# A minibinder against a CGNR zinc finger protein

The surface this binder covers combines a hydrophobic patch, several acidic side chains and a loop that presents a methionine beside a histidine-bearing strand. It belongs to a zinc finger CGNR domain-containing protein from Actinomycetota. The binder has 71 residues and three helices.

Target sequence: MLFTYDTELTLRAAGVLINSDRVDGDQLSDLAALDEYLDHFGWTGRRDHDAAELESVRRLRTRLARIWEAADDETRAVGHVNALLADTKASPWLTRHPEMPEWHLHLASIHDPLWQRMGAEMAMALADLIRAGELRRLKICAAPDCHAVLVDLSRNRSGKFCDTGNCGNRQHVAAYRERRSNK

Starting binder: QSFTEAIYKRVLKALKEAFAGTMRAGIAAKVLKRIYKKYKGSPNLEEVKRKLREAFREFFSGYKNFNINLD

In silico complex, binder last:
Amino acid sequence: MLFTYDTELTLRAAGVLINSDRVDGDQLSDLAALDEYLDHFGWTGRRDHDAAELESVRRLRTRLARIWEAADDETRAVGHVNALLADTKASPWLTRHPEMPEWHLHLASIHDPLWQRMGAEMAMALADLIRAGELRRLKICAAPDCHAVLVDLSRNRSGKFCDTGNCGNRQHVAAYRERRSNK
Amino acid sequence: QSFTEAIYKRVLKALKEAFAGTMRAGIAAKVLKRIYKKYKGSPNLEEVKRKLREAFREFFSGYKNFNINLD
Repeated sequence: MLFTYDTELTLRAAGVLINSDRVDGDQLSDLAALDEYLDHFGWTGRRDHDAAELESVRRLRTRLARIWEAADDETRAVGHVNALLADTKASPWLTRHPEMPEWHLHLASIHDPLWQRMGAEMAMALADLIRAGELRRLKICAAPDCHAVLVDLSRNRSGKFCDTGNCGNRQHVAAYRERRSNK
Repeated sequence: QSFTEAIYKRVLKALKEAFAGTMRAGIAAKVLKRIYKKYKGSPNLEEVKRKLREAFREFFSGYKNFNINLD
């Protein structure tokens, strides 16, 4: 496995967030939709449950999308990641607890706004991806009618399709039908 | 002394605090619950600690030497 589960899940969560802005409508349409996303990925901590919070997460979504769009330009991608780390005030901090006596890192306070906590963790996961030389794993779905993003965590970097609309299966079925109709 | 519900709840609270505000809190809670379901009541707390360390090493970046105090 290229990364630990938490890093891979964080990268997938960023992709799902970007893909919530669908051509047929914004799936991040209200606070209930935001809560569903957060609960699905296990985000804890401060939630303000107001319009300002929803809008801040929508703006974070846009910033994350710019990183995927810059995946073929490492300098631009790094610039976006660094800006996000700076704006979220990502500050690694050593801490420990009686039950977990080894020193470990926190990036953000539980009292920080949701978008800052999300942005710091996602920017760090993307920084890890870049530091590993794996920026090319940030992809746009190969389906011709799809704008969804993916992170290709396959062993051989062979992933081509997002999973938001079953695009891989739709493309295989369409190709099969076209071959049959052109006989 | 065995891997009781009281120990499970104490460790869960500590993990939620340690990973508070992130996706890691949810991951940690699920991992702990899986281990608790499998080993609850076990008198071998050193084995339970070892299983938790192995799971956390797989799931969390930067926690290769992760240990949990079950005492």

All structures and binding effects here come from computation, not measurement. Each trial makes one or more mutations in the current lead, the best binder so far, and is compared with it.

## The second helix and nearby loops

### Trial 1: What does Arg24→Ile + Tyr63→His do?

Prediction: The pair is expected to hurt. In the current lead, binder Arg24 forms salt bridges with target Asp6 and Glu121, while binder Tyr63 rests against target His104. The variant cannot be placed reliably. Losing a positive charge between two acids is a plausible cause, but the two mutations are not separated.

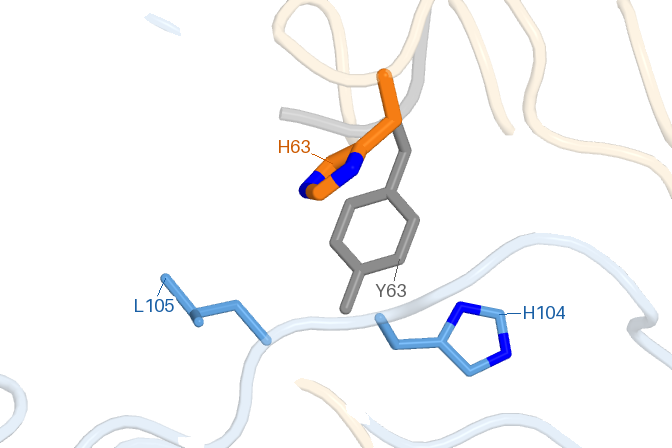
Tyr63→His beside target His104 and Leu105, with the old side chain gray, the new one orange and target residues blue. Dashes in these pictures mark polar contacts in a single prediction; the discussion ignores those that don't recur across predictions.

### Trial 2: How does Thr22→Ser + Phe59→Tyr fare?

Prediction: It is about level by the score and is not kept. Binder Ser22 hydrogen bonds to target Glu121, which the threonine only lies against. Binder Tyr59, like phenylalanine, touches target Tyr5 and shares a backbone hydrogen bond with target Asp6. Elsewhere, binder Asn67 loses its hydrogen bond to target Glu102.

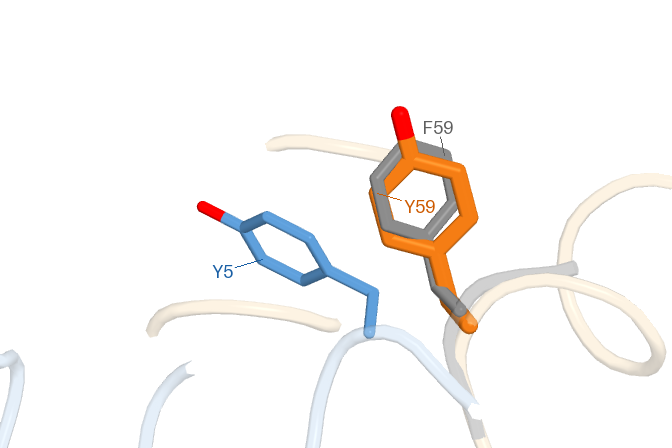
Phe59→Tyr next to target Tyr5.

### Trial 3: What follows from Ile27→Leu + Ser61→Ala?

Prediction: Little change is expected, and the current lead stays. Binder Leu27 still meets target Tyr5 and Asp6 but no longer reaches Leu9. Binder Ala61 preserves the backbone hydrogen bonds to target Thr4 and Asp6, suggesting that the serine hydroxyl is dispensable. The bond from binder Asn67 to target Glu102 again disappears.

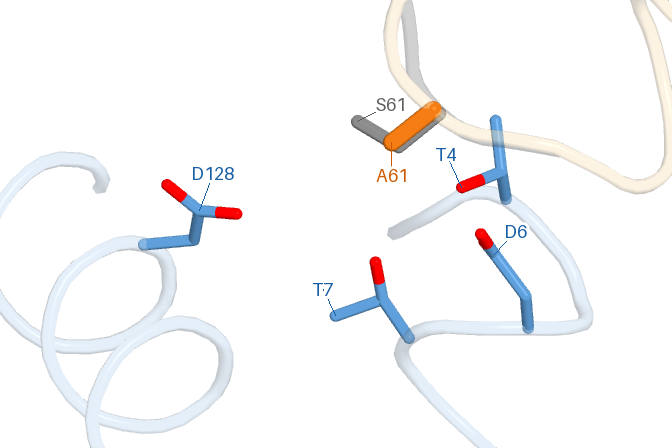
Ser61→Ala among target Thr4, Asp6, Thr7 and Asp128.

## The first helix and the target's methionine loop

### Trial 4: What is the effect of Phe19→Leu + Arg57→Glu?

Prediction: This variant is inferior by the score. Binder Phe19 lies against target Met100, whereas binder Arg57 only grazes target Thr4. No dependable model of the new complex emerges, so the missing ring, the charge reversal near an acidic surface, or both could be responsible.

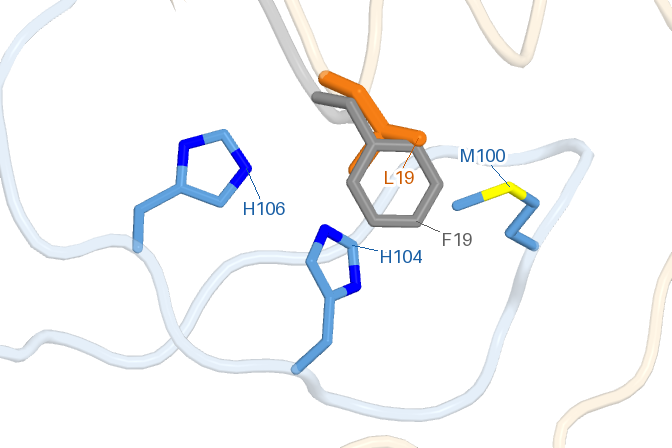
Phe19→Leu near target Met100, His104 and His106.

### Trial 5: What about Phe19→His alone?

Prediction: Histidine is expected to hurt. It puts a smaller, more polar ring where phenylalanine meets target Met100, and the binder's position becomes uncertain. With the previous trial, this suggests that a large nonpolar ring suits the site, whether for contact or for the binder's own fold.

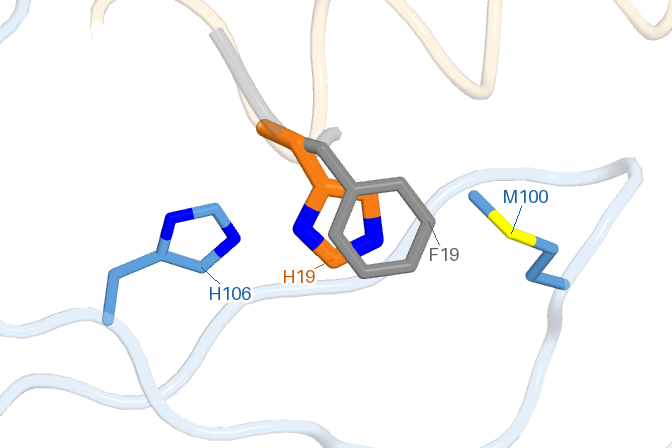
Phe19→His with target Met100 and His106.

## Around the target's hydrophobic patch

### Trial 6: How does Met23→Ala + Phe59→Leu compare?

Prediction: By the score, it is inferior. Met23, on the binder's second helix, nestles among target Leu9, Thr10, Ala13, Phe41 and Trp43, and binder Phe59 touches target Tyr5. The new contacts are unresolved. Alanine is probably too short to fill the patch, although the leucine may contribute too.

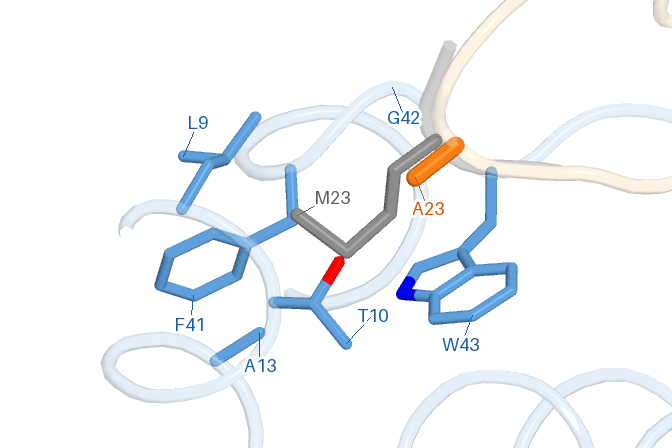
Met23→Ala amid target Leu9, Thr10, Ala13, Phe41 and Trp43.

### Trial 7: What does Thr22→Ser do by itself?

Prediction: It is expected to be neutral and is not carried forward. This binder loop residue again trades packing against target Glu121 for a hydrogen bond, while binder Asn67 loses its bond to target Glu102. Either small hydroxyl side chain seems acceptable.

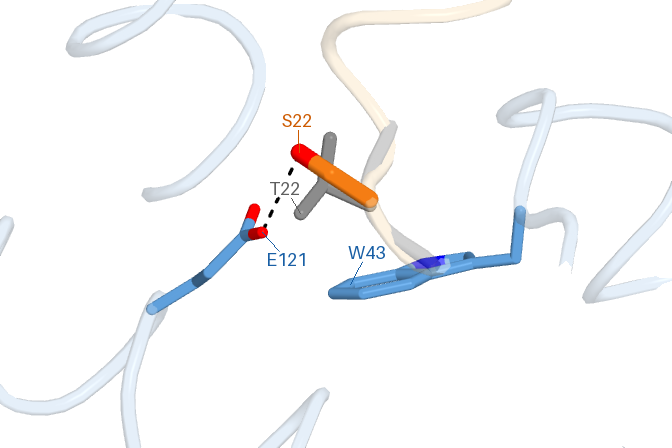
Thr22→Ser beside target Trp43 and Glu121.

### Trial 8: What comes of Ala25→Leu + Phe60→Lys?

Prediction: Together they are expected to hurt. Binder Ala25 sits against target Thr44, and binder Phe60 against target Asp6. The variant has no trustworthy placement. Leucine might crowd a close contact, and lysine might fail to replace the ring's packing.

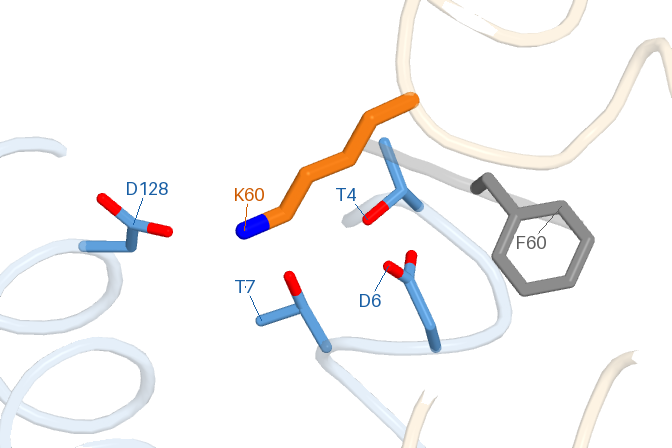
Phe60→Lys near target Thr4, Asp6, Thr7 and Asp128.

### Trial 9: How does Met23→Phe turn out?

Prediction: Phenylalanine is inferior by the score, and how the variant would sit is unclear. Hydrophobicity alone appears insufficient here. Methionine's flexible chain may follow the contours of target Leu9, Phe41 and Trp43 in a way that a broad, rigid ring cannot.

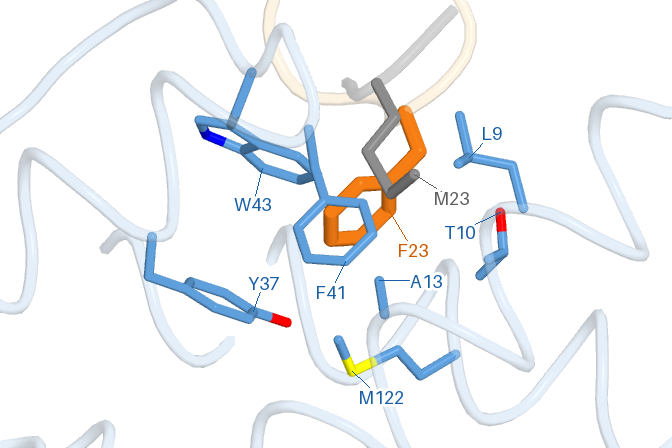
Met23→Phe with target residues including Leu9, Tyr37, Phe41, Trp43 and Met122.

## The third helix and the loop beyond it

### Trial 10: What happens with Phe60→Lys alone?

Prediction: This mutation is expected to hurt on its own. Binder Phe60, just past the third helix, leans on target Asp6. Lysine might seem a natural partner for that acid, yet it yields no reliable bound arrangement. The ring's bulk and shape probably matter more than a possible charge pair.

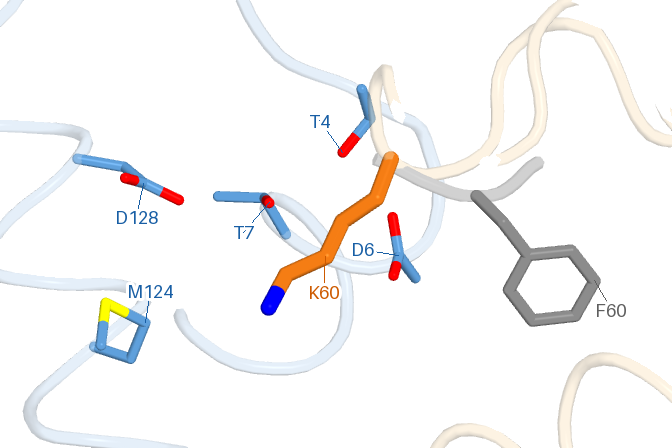
Phe60→Lys among target Thr4, Asp6, Thr7, Met124 and Asp128.

### Trial 11: Where does Phe59→Tyr + Phe60→Arg stand?

Prediction: It is inferior by the score. The original rings contact target Tyr5 and Asp6 respectively, and their replacements cannot be located with confidence. Since binder Tyr59 is tolerated in trial 2, suspicion falls on Arg60, another long cation in place of a ring.

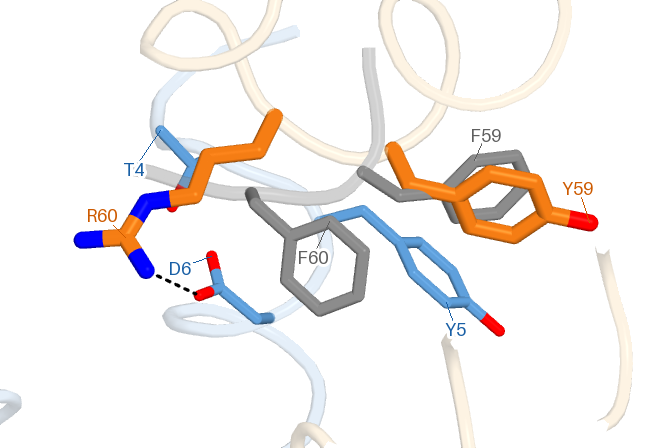
Phe59→Tyr + Phe60→Arg beside target Thr4, Tyr5 and Asp6.

### Trial 12: What results from Phe60→Val + Tyr63→Phe?

Prediction: The combination is expected to hurt. Valine shrinks the side chain facing target Asp6, and phenylalanine removes the hydroxyl from the ring facing target His104. The resulting contacts are uncertain. A need for a large ring at binder position 60 would fit every substitution there, though the lost hydroxyl could also matter.

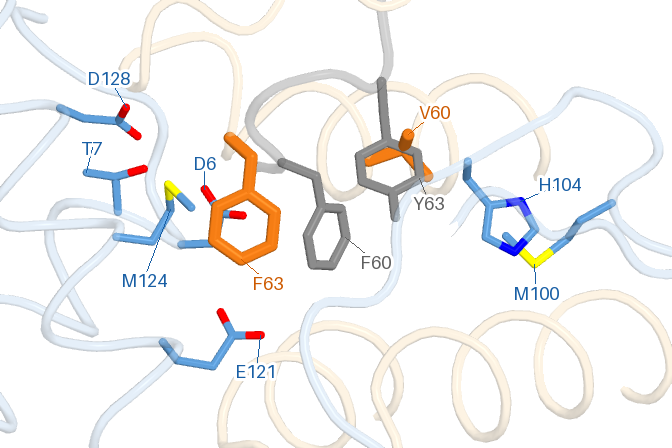
Phe60→Val + Tyr63→Phe, overlaid on the earlier design's pose, with target residues including Asp6, Met100, His104 and Met124.

### Trial 13: What does Phe59→Ala change?

Prediction: The design is roughly equal by the score, so the starting binder remains the current lead. Alanine gives up packing against target Tyr5 but makes backbone hydrogen bonds with both Tyr5 and Asp6. Binder Asn67 loses its bond to target Glu102. Binder position 59 seems to work mainly through its backbone.

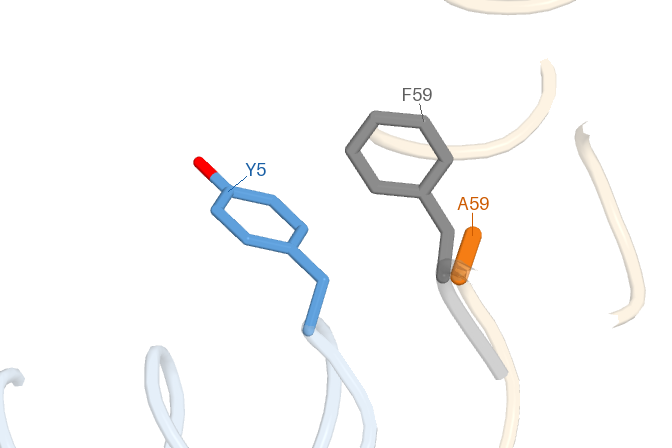
Phe59→Ala next to target Tyr5.

### Trial 14: How does Ser61→Lys fare?

Prediction: Lysine is expected to help, and this variant becomes the current lead. It keeps the backbone hydrogen bonds to target Thr4 and Asp6 and reaches target Asp128, packing against it and forming a salt bridge. That pairing, unavailable to serine or alanine, likely outweighs both the nearby positive charge of target Arg131 and the lost bond from binder Asn67 to target Glu102.

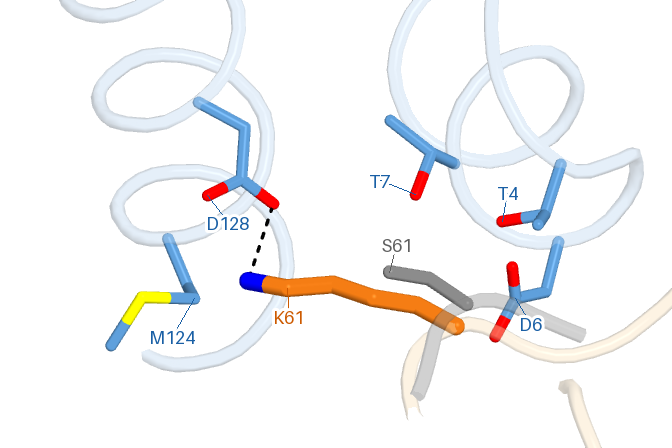
Ser61→Lys with target Thr4, Asp6, Thr7, Met124 and Asp128.

### Trial 15: What is the effect of Phe59→Asn + Asn67→Asp?

Prediction: The pair is superior by the score, and both mutations are kept. Binder Asn59 retains the contact with target Tyr5 and the backbone bond to Asp6. Binder Asp67 only brushes the target loop from Glu99 to Glu102, where asparagine rests on Glu102. Binder Thr22 gains a backbone bond with target Thr44, while binder Glu58 leaves target Met1. These shifts do not clearly explain the gain or assign it to either mutation.

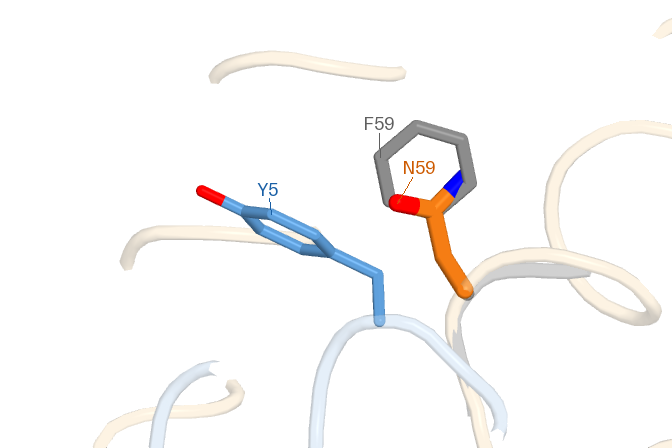
Phe59→Asn beside target Tyr5.

## The first two helices and the flanking loops

### Trial 16: What follows from Ile27→Asp + Asn65→Asp?

Prediction: These mutations are expected to hurt greatly. Binder Ile27 covers target Tyr5, Asp6 and Leu9, while binder Asn65 hardly reaches target Glu102. The variant finds no convincing fit. Aspartate at binder position 27 plausibly removes nonpolar packing and repels target Asp6, and the second new acid may add repulsion near target Glu102.

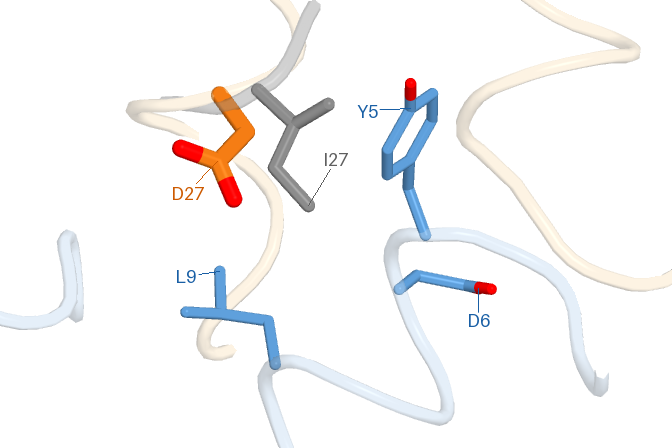
Ile27→Asp against target Tyr5, Asp6 and Leu9.

### Trial 17: How does Ala18→Ile + Phe66→Ala compare?

Prediction: It is superior by the score and becomes the current lead. Binder Ile18, like alanine, touches target His97 and Met100 and keeps a backbone hydrogen bond to His106. Binder Ala66 largely gives up the ring's contact with target Met100. That methionine now meets binder Phe56 and Tyr63 instead of Leu15 and Phe19, and binder Asp67 gains a backbone bond to target Glu102. Repacking around the methionine may explain the benefit, but neither mutation is tested alone.

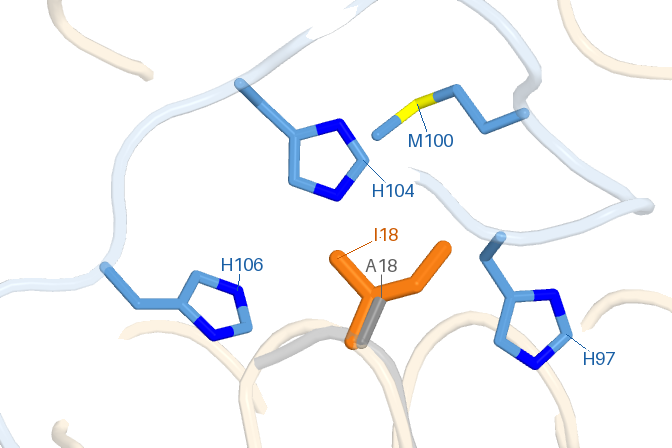
Ala18→Ile near target His97, Met100, His104 and His106.

### Trial 18: What does Gln1→Ser + Thr4→Ser do?

Prediction: No appreciable change is expected, and the current lead stays. These residues at the binder's amino terminus make no lasting contact with the target before or after mutation.

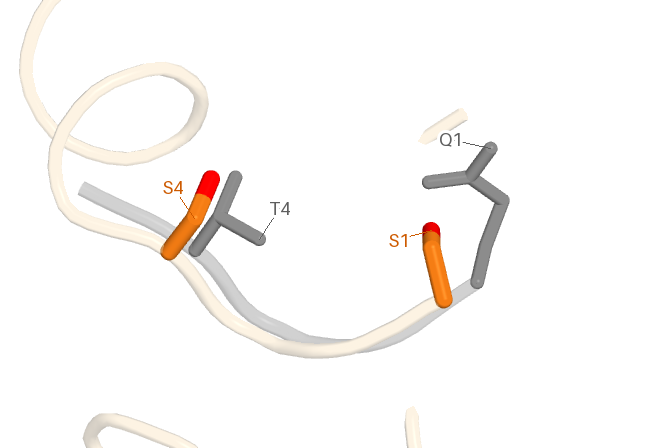
Gln1→Ser + Thr4→Ser on the binder, with no target residue close enough to draw.

## The interface as a whole

The best design comes from trial 17 and carries Ala18→Ile + Phe59→Asn + Ser61→Lys + Phe66→Ala + Asn67→Asp. It is far superior to the start by the score, and its interface is predicted with confidence.

Final binder: QSFTEAIYKRVLKALKEIFAGTMRAGIAAKVLKRIYKKYKGSPNLEEVKRKLREAFRENFKGYKNADINLD

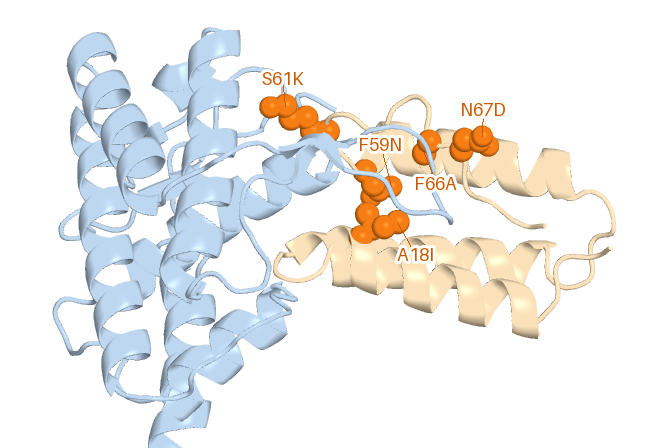
The final complex, with the target pale blue, the binder pale orange and side chains that differ from the start as orange spheres.

What does this target want from a binder? The predictions favor a flexible methionine at binder position 23 and an aliphatic residue at 27 for the hydrophobic patch, along with phenylalanines at 19 and 60. They favor positive charge where it reaches an acid: binder Lys61 with target Asp128, and probably binder Arg24 with target Asp6 and Glu121. Around target Met100, the favored design offers nonpolar packing from binder Ile18, Phe56, Tyr63 and Ile68. Binder position 59 accepts varied side chains while its backbone bonds to target Asp6, and binder position 22 takes serine or threonine.

The predictions argue against phenylalanine at binder position 23, histidine at 19 and lysine at 60. On the weaker evidence of paired mutations, they also discourage shrinking the side chains at 19, 23 or 60, removing the charge at 24, and placing an acid at 27.